Researcher: The target is a SecDF P1 head subdomain domain-containing protein from Lysobacter capsici, or possibly one domain of it.

Target sequence: MRAIEASGARGRVHRLACKVLLPTLIGLLLTSTGCQLMTGGDATALIPPNPDLNFRILHTEPCTGCREFHEPGNPMTFYGLPRRVIRAEDIVGLRRYEQHGEEGIVLRFVPAADAKIRNLSQGNIGKQMAVMIGDEPVRISTIQSAFSGAMVITGYTLPQREALFQRMTSAAAKDAKSAAAE

Starting 66-residue minibinder: QPPVIKRPSFDTDDPKKLRRELSILKVMAFPDVTSEELKAFDEYLKKLSLEEMREVFRELEREFRQ

Backbone model:
């Protein structure tokens, strides 16, 4: 029966275990304490999308079966099929991004949508994507690179970003109104 | 300046631009990061060389793509 290791061997294992356990224990403590930093309702938690939020691919040339799309304040005409290539159910949530004088919006996608979103973005680099609420185009952005898992929209002023973010997340206001009516 | 949808890139020799790309990638990889943490990350990046920042970029890209 060699279940009990010699004191010397246990001493060496203890030193190595202490070094390994100390970094692991500190990491575990930070994780537990960091519930407020990592999970606990920090102000940067993802906000669910408006259920009518969707995205469509636009073109700058007329196309068969396309309708015209106009962005407020933009004289350019865009053309797009009615297909919603990203839908609210593909989106985990949104958050604001504010750094280096940039105002942006980060979206996270559900894992199940990953391949679809990678393929659609990769195939449409250089084309425009409309941010839609139902059938209303709210903003138009240019696809600059392939993406999946997440994307960032930048290039807005602070008032533009706030107006867009409110439209994209107004489900929270709808939910509050519905809850109050109940 | 027209709005864009993108993924961050390290294809630049401008340290300020590279820090911007790294900040965006940090948020994409860790969407719970706070404004205070992101500012601290930027201060940390200011202490790095271009080569070191590119290595941080590759590390974040591995975490995000994993």
């Amino acid at each position: 029966m060699r279940a009990i290791e010699a004191s010397g061997a246990r001493g060496r294992v203890h030193r190595l275990a202490c070094k390994v356990l100390l970094p692991t224990l500190i990491g575990l403590l930070l994780t537990s304490t960091g519930c407020q930093l990592m999970t606990g309702g920090d102000a940067t938690a993802l906000i669910p999308p408006n259920p009518d939020l969707n995205f469509r691919i636009l073109h700058t040339e007329p196309c068969t079966g396309c309708r015209e799309f106009h962005e407020p304040g933009n004289p350019m005409t865009f053309y797009g099929l009615p297909r919603r290539v990203i839908r609210a159910e593909d989106i985990v949530g949104l958050r604001r991004y504010e750094q280096h004088g940039e105002e942006g919006i980060v979206l996270r996608f559900v894992p199940a949508a990953d391949a679809k979103i990678r393929n659609l973005s990769q195939g449409n680099i250089g084309k425009q994507m409309a941010v839609m609420i139902g059938d209303e185009p709210v903003r138009i952005s240019t696809i600059q690179s392939a993406f999946s898992g997440a994307m960032v929209i930048t290039g807005y002023t602070l008032p533009q970003r706030e107006a867009l973010f409110q439209r994209m997340t107004s489900a929270a206001a709808k939910d509050a109104k519905s809850a109050a009516a109940e | 300046q027209p709005p864009v949808i993108k993924r961050p890139s390290f294809d630049t020799d401008d340290p300020k631009k590279l820090r911007r790309e790294l900040s965006i990638l940090k948020v994409m990889a860790f969407p719970d990061v706070t404004s205070e943490e992101l500012k601290a990350f930027d201060e940390y990046l200011k202490k790095l060389s271009l080569e070191e920042m590119r290595e941080v970029f590759r590390e974040l890209e591995r975490e995000f793509r994993q």

Where does the binder sit?

Modeller: All structures and outcomes here are computed predictions, untested by experiment. The binder's short N-terminal strand makes backbone hydrogen bonds with target Thr142, Gln144, Val152 and Thr154. Its first helix lies across target Arg95, Tyr97 and Val106, its second reaches target His100, and its third meets target Ala150. Each variant is compared with the parent, the best design so far.

Researcher: Binder serine 35 to glutamate: keep or toss?

Modeller: Either; predicted binding is about the same, so the parent stays. This second-helix residue goes from grazing target Thr44 to grazing target Arg95. Hydrogen bonds to target His100 and Thr44 disappear elsewhere, at no evident cost.

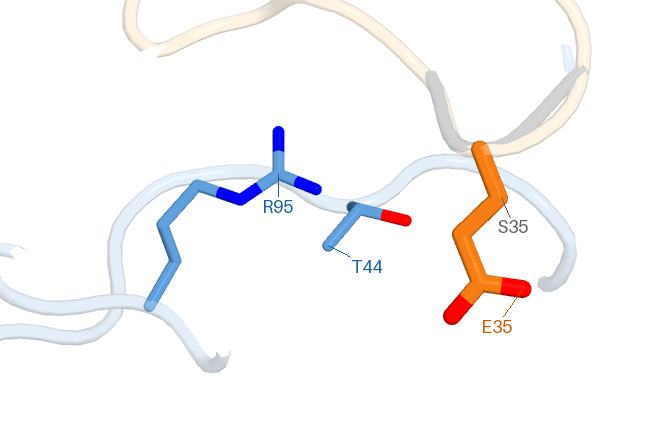
Serine 35 to glutamate near target Thr44 and Arg95, with the old binder overlaid on the new pose, the old side chain gray, the new orange and target residues blue. Only one of the repeated predictions is pictured each time, with dashes for its possible hydrogen bonds; the discussion ignores those that don't recur across predictions.

Researcher: If we changed arginine 19 to lysine, should we expect improvement?

Modeller: No, expect no meaningful change. The pose shifts, but this first-helix position keeps its positive charge and still only brushes target His100.

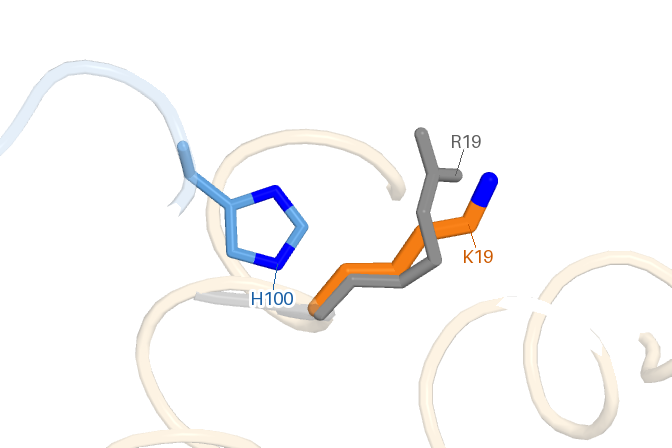
Arginine 19 to lysine beside target His100, with the old binder overlaid on the new pose.

Researcher: Does leucine 38 to glutamine help or hurt?

Modeller: Neither, in the prediction. Leucine, in the second helix, skims target Tyr97 and Gln99, while glutamine rests against Gln99. Contacts elsewhere are both gained and lost, perhaps cancelling out.

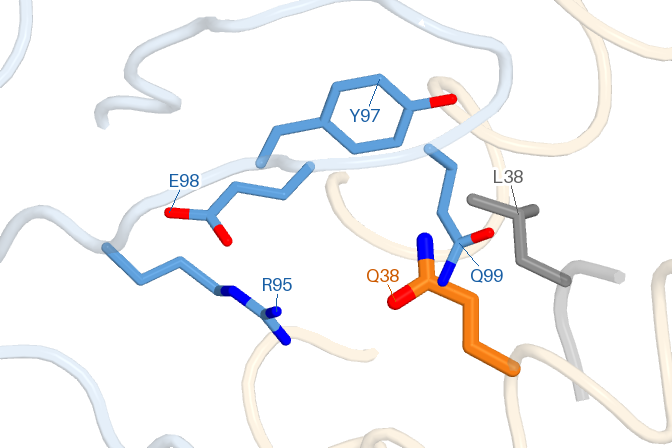
Leucine 38 to glutamine near target Tyr97 and Gln99.

Researcher: I need a binder at least as good as the parent. Does lysine 6 to arginine clear that bar?

Modeller: Yes, it is predicted to surpass it by far, and becomes the parent. This strand residue keeps its backbone hydrogen bond with target Val152 and now also lies against target Gln144. Elsewhere, binder Arg7 gains contact with target Ala146, and binder Met28 with target Met151. Since the charge is unchanged, the benefit may come from arginine's broad, flat end fitting against the glutamine.

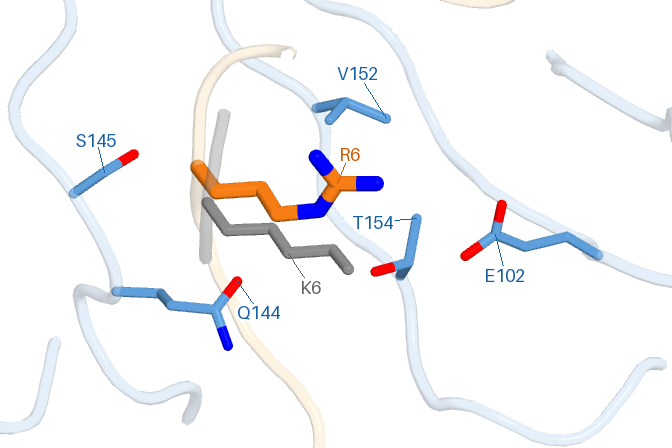
Lysine 6 to arginine near target Gln144, Val152 and Thr154.

Researcher: Phenylalanine 64 to histidine: keep or toss?

Modeller: Toss; predicted binding worsens greatly. From the third helix, phenylalanine covers target Arg108, Gly149 and Ala150, whereas histidine loses Arg108. A smaller, more polar ring probably covers this patch less well.

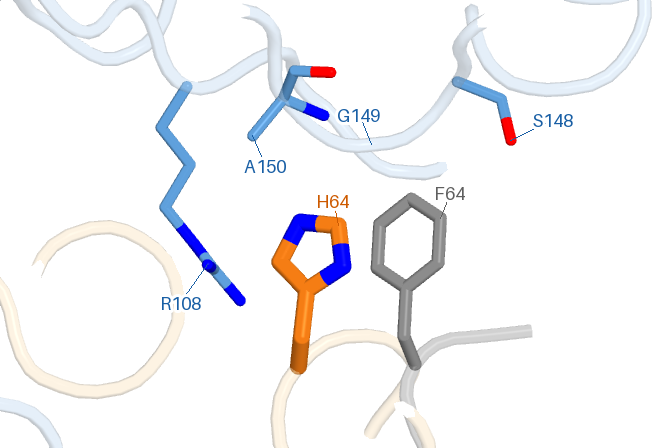
Phenylalanine 64 to histidine near target Arg108, Gly149 and Ala150.

Researcher: If we combined valine 27 to leucine with glutamate 59 to arginine, should we expect improvement?

Modeller: No, expect a steep decline. Leucine, in the first helix, meets target Arg95, Tyr97 and Val106 as valine does, but neighbouring binder Met28 loses target Met151 and Val152. Binder position 59, in the third helix, has no lasting target contact either way. Leucine's shape may disturb the packing, or the charge reversal may unsettle the binder; this variant cannot separate them.

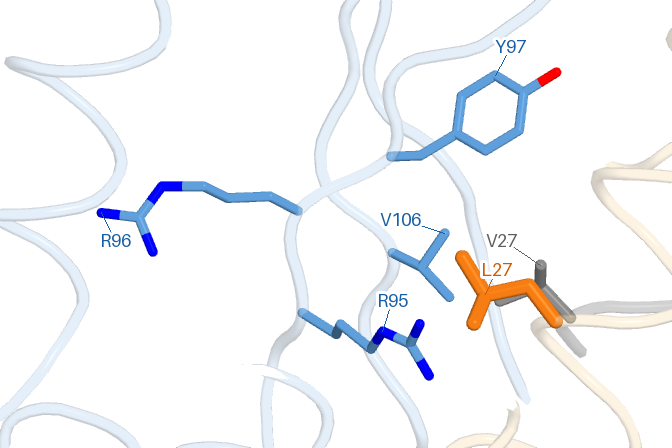
Valine 27 to leucine near target Arg95, Tyr97 and Val106.

Researcher: Does valine 4 to serine, together with methionine 28 to glutamine, help or hurt?

Modeller: It hurts predicted binding badly. In the parent, the strand's Val4 touches target Gln144, and the first helix's Met28 sits against target Ala150, Met151 and Val152. The variant cannot be placed reliably, so its contacts are unknown. Losing nonpolar packing is a plausible cause, though neither substitution can be singled out.

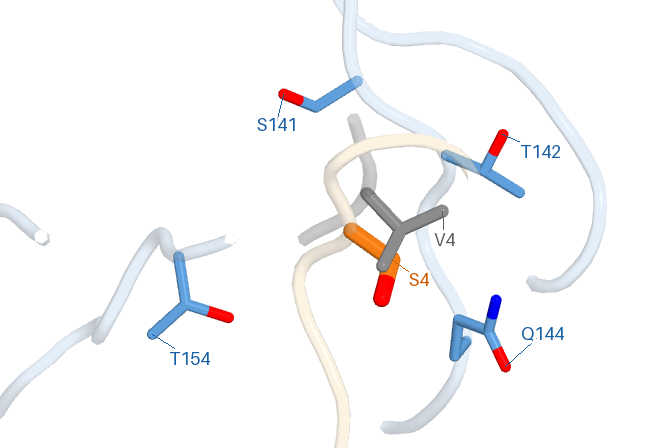
Valine 4 to serine near target Gln144 and Thr154.

Researcher: Is the arginine 7 to methionine variant at least as good as the parent?

Modeller: Yes, its predicted binding is better, and it becomes the parent, carrying Arg6 along. This loop residue keeps its backbone hydrogen bond to target Ser145 and its contact with target Phe147, while letting go of Ala146. An uncharged, flexible side chain may suit that aromatic neighbour better.

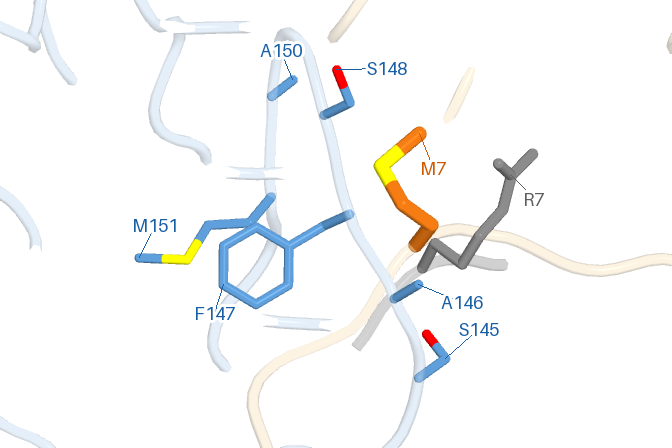
Arginine 7 to methionine near target Ser145, Ala146 and Phe147.

Researcher: Proline 2 to leucine: keep or toss?

Modeller: Either; modelled binding is unaffected, and proline stays. Neither residue settles against the target from this N-terminal loop.

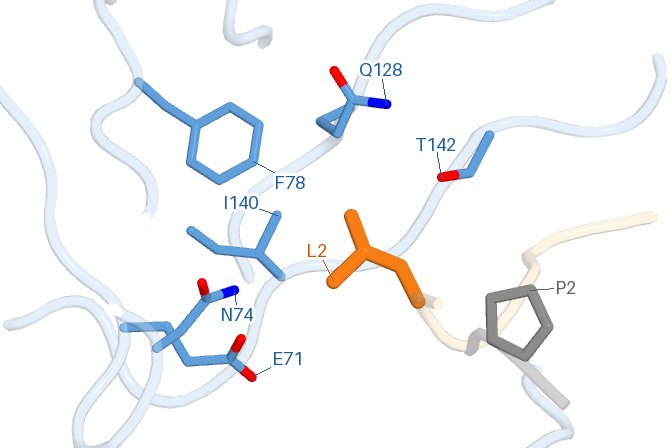
Proline 2 to leucine, with target Ile140 and Thr142.

Researcher: Should we expect improvement from valine 27 to isoleucine?

Modeller: No, expect much the same binding. Isoleucine keeps the contacts with target Arg95, Tyr97 and Val106. It branches next to the backbone like valine and unlike leucine, which might explain the tolerance, although leucine appears only alongside another substitution.

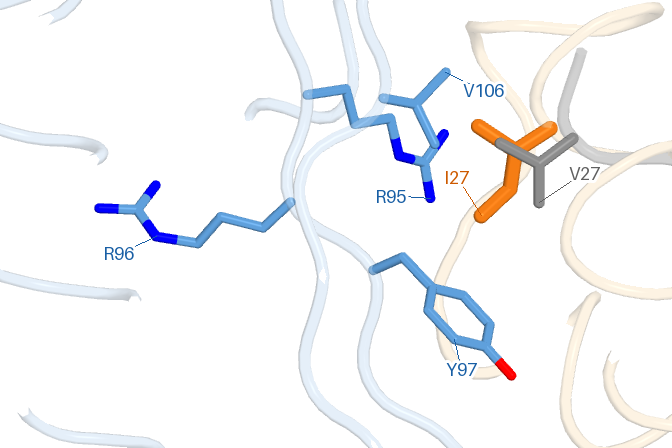
Valine 27 to isoleucine near target Arg95, Tyr97 and Val106.

Researcher: Does glutamate 37 to asparagine, with leucine 38 to glutamine, help or hurt?

Modeller: It is predicted to hurt. The pose shifts, and binder position 38 trades a backbone hydrogen bond to target Gln99 for packing against it. Its second-helix neighbour, position 37, goes from brushing target Ser32 to brushing target Met38. The glutamine alone is neutral in an earlier parent, so suspicion falls on the asparagine or the combination.

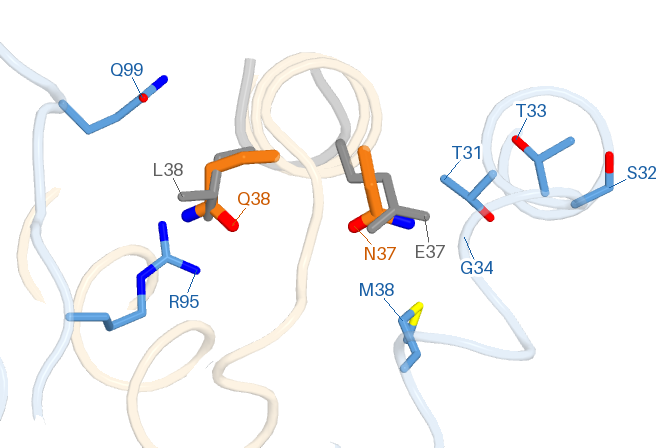
Glutamate 37 to asparagine and leucine 38 to glutamine near target Ser32, Met38 and Gln99.

Researcher: Does isoleucine 5 to asparagine clear the bar set by the parent?

Modeller: Yes, it is predicted to match the parent, which stays. This strand residue loses target Phe147 and Ile153, retains Met129 and Met151, and gains a hydrogen bond to target Ser141. That bond and the intact backbone pairing with target Thr142 and Gln144 may offset the lost nonpolar contact.

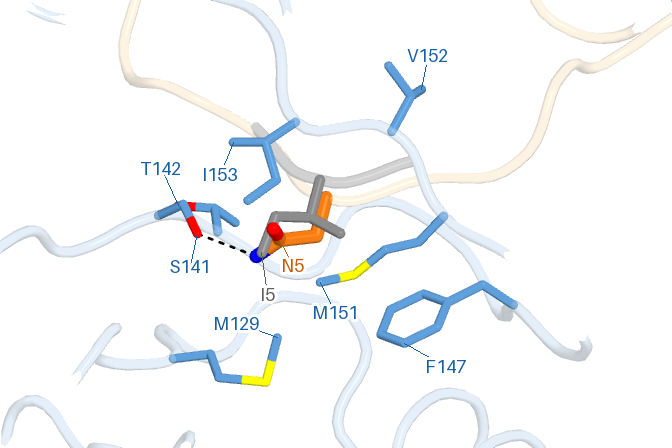
Isoleucine 5 to asparagine near target Met129, Ser141 and Met151.

Researcher: Arginine 20 to tyrosine plus serine 23 to tyrosine: keep or toss?

Modeller: Toss; predicted binding is far worse. Both first-helix positions gain contacts: position 20 adds target Tyr97 to His100 and Glu102, and position 23 adds target Gln99 to Tyr97. However, the binder moves, its Val27 losing target Tyr97 and its Met28 losing target Val152. The added bulk may lever the helix out of its seat.

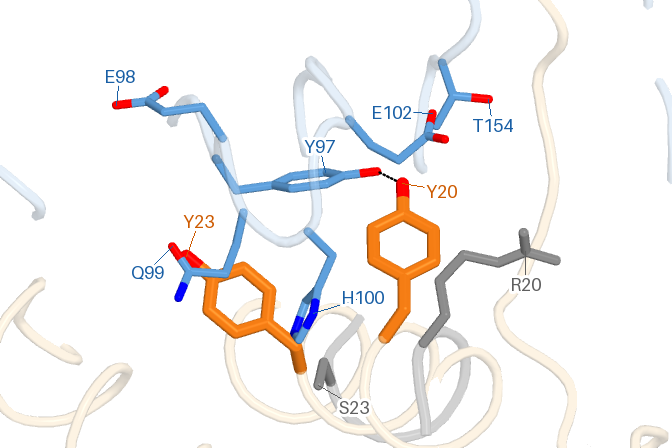
Arginine 20 to tyrosine and serine 23 to tyrosine near target Tyr97, Gln99, His100 and Glu102.

Researcher: If we changed glutamate 37 to aspartate, should the binder improve?

Modeller: No, expect no real difference. The shorter side chain keeps its negative charge and stays peripheral, skimming target Leu37 and Met38 instead of Ser32.

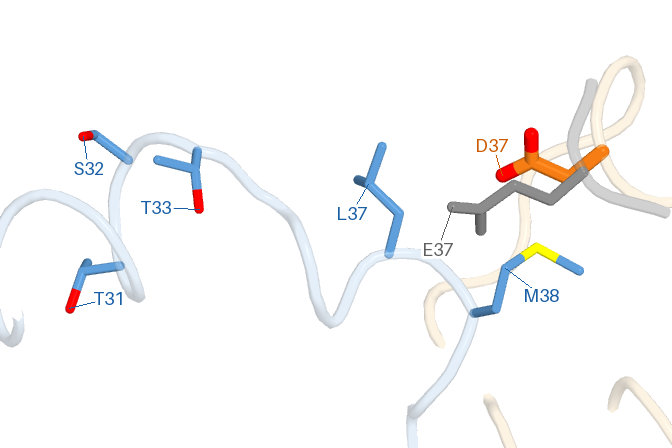
Glutamate 37 to aspartate near target Ser32, Leu37 and Met38.

Researcher: Does isoleucine 5 to leucine, with leucine 48 to valine, help or hurt?

Modeller: Neither, as modelled. The pose changes, and binder Leu5 exchanges target Phe147 for side-chain contact with target Thr142 and Ile143, while the backbone pairing holds. Binder position 48, in a loop, has no persistent target contact before or after.

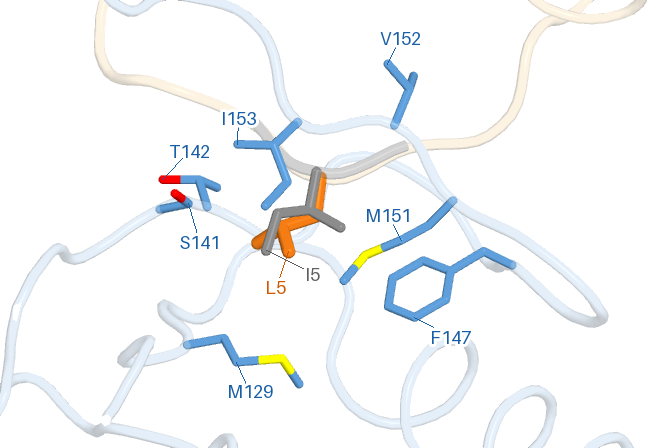
Isoleucine 5 to leucine near target Met129, Thr142 and Phe147.

Researcher: Is a variant with isoleucine 5 to phenylalanine and serine 23 to leucine at least as good as the parent?

Modeller: Yes, it is predicted to match the parent, without replacing it. Binder Phe5 additionally reaches target Phe55, Val131 and Ile143, and binder Leu23 adds target Gln99. The contacts do not explain why this extra packing brings no gain.

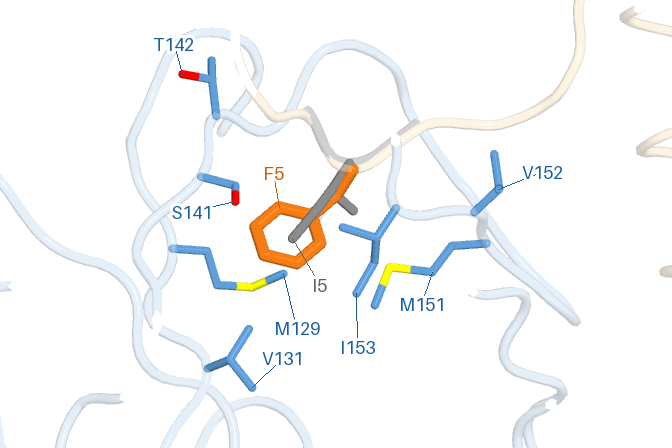
Isoleucine 5 to phenylalanine near target Met129, Val131 and Ile153.

Researcher: Arginine 19 to histidine plus methionine 28 to phenylalanine: keep or toss?

Modeller: Keep; predicted binding improves, making this the parent. Binder His19 makes a backbone hydrogen bond to target His100, which arginine only grazes. Binder Phe28 keeps the backbone hydrogen bond to target Arg108 and adds target Val106 to Ala150, Met151 and Val152. Binder Arg65 also gains a hydrogen bond to target Ser148. The phenyl ring may fill the nonpolar patch better, but neither substitution can take the credit alone.

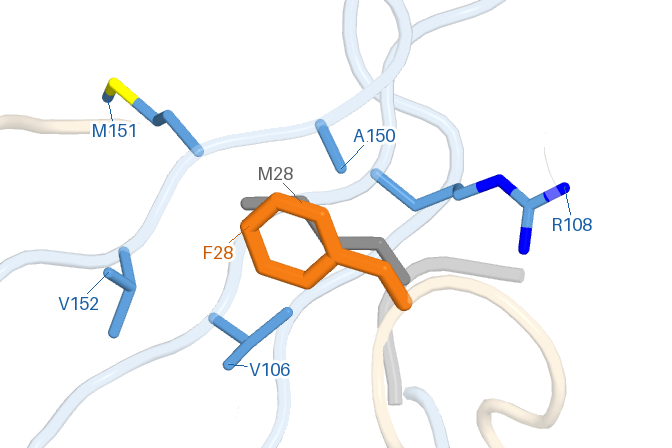
Methionine 28 to phenylalanine near target Val106, Arg108, Ala150, Met151 and Val152.

Researcher: Which design is best overall?

Modeller: The one carrying lysine 6 to arginine, arginine 7 to methionine, arginine 19 to histidine and methionine 28 to phenylalanine. It is predicted to bind far better than the start, with a confidently modelled interface.

Final sequence: QPPVIRMPSFDTDDPKKLHRELSILKVFAFPDVTSEELKAFDEYLKKLSLEEMREVFRELEREFRQ

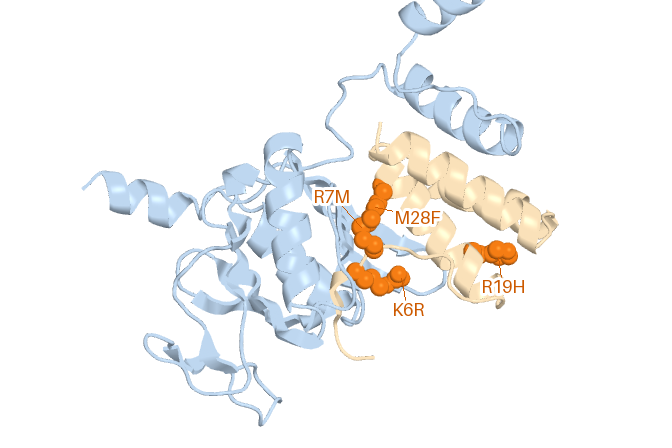
The whole final complex, with the target pale blue, the binder pale orange and side chains that differ from the start as orange spheres.

Researcher: What does this target want from a binder?

Modeller: The predictions favor backbone pairing from binder positions 3 to 6, with arginine at 6 against target Gln144 and methionine at 7 against target Phe147. Binder position 5 is tolerant despite its many neighbours: isoleucine, asparagine, leucine and phenylalanine all appear in comparable designs.

They also favor nonpolar packing from the binder's helices: valine or isoleucine at 27 against target Tyr97 and Val106, a large hydrophobic residue at 28 over target Ala150 to Val152, and phenylalanine at 64 beside target Arg108. The best combination pairs binder Phe28 with His19, and retains binder Arg20 in a salt bridge with target Glu102.

They disfavor histidine at binder position 64 and, as pairs, tyrosines at 20 and 23, Ser4 with Gln28, Leu27 with Arg59, and, less severely, Asn37 with Gln38. Single substitutions at the fringe change little, and extra contacts alone do not ensure better predicted binding.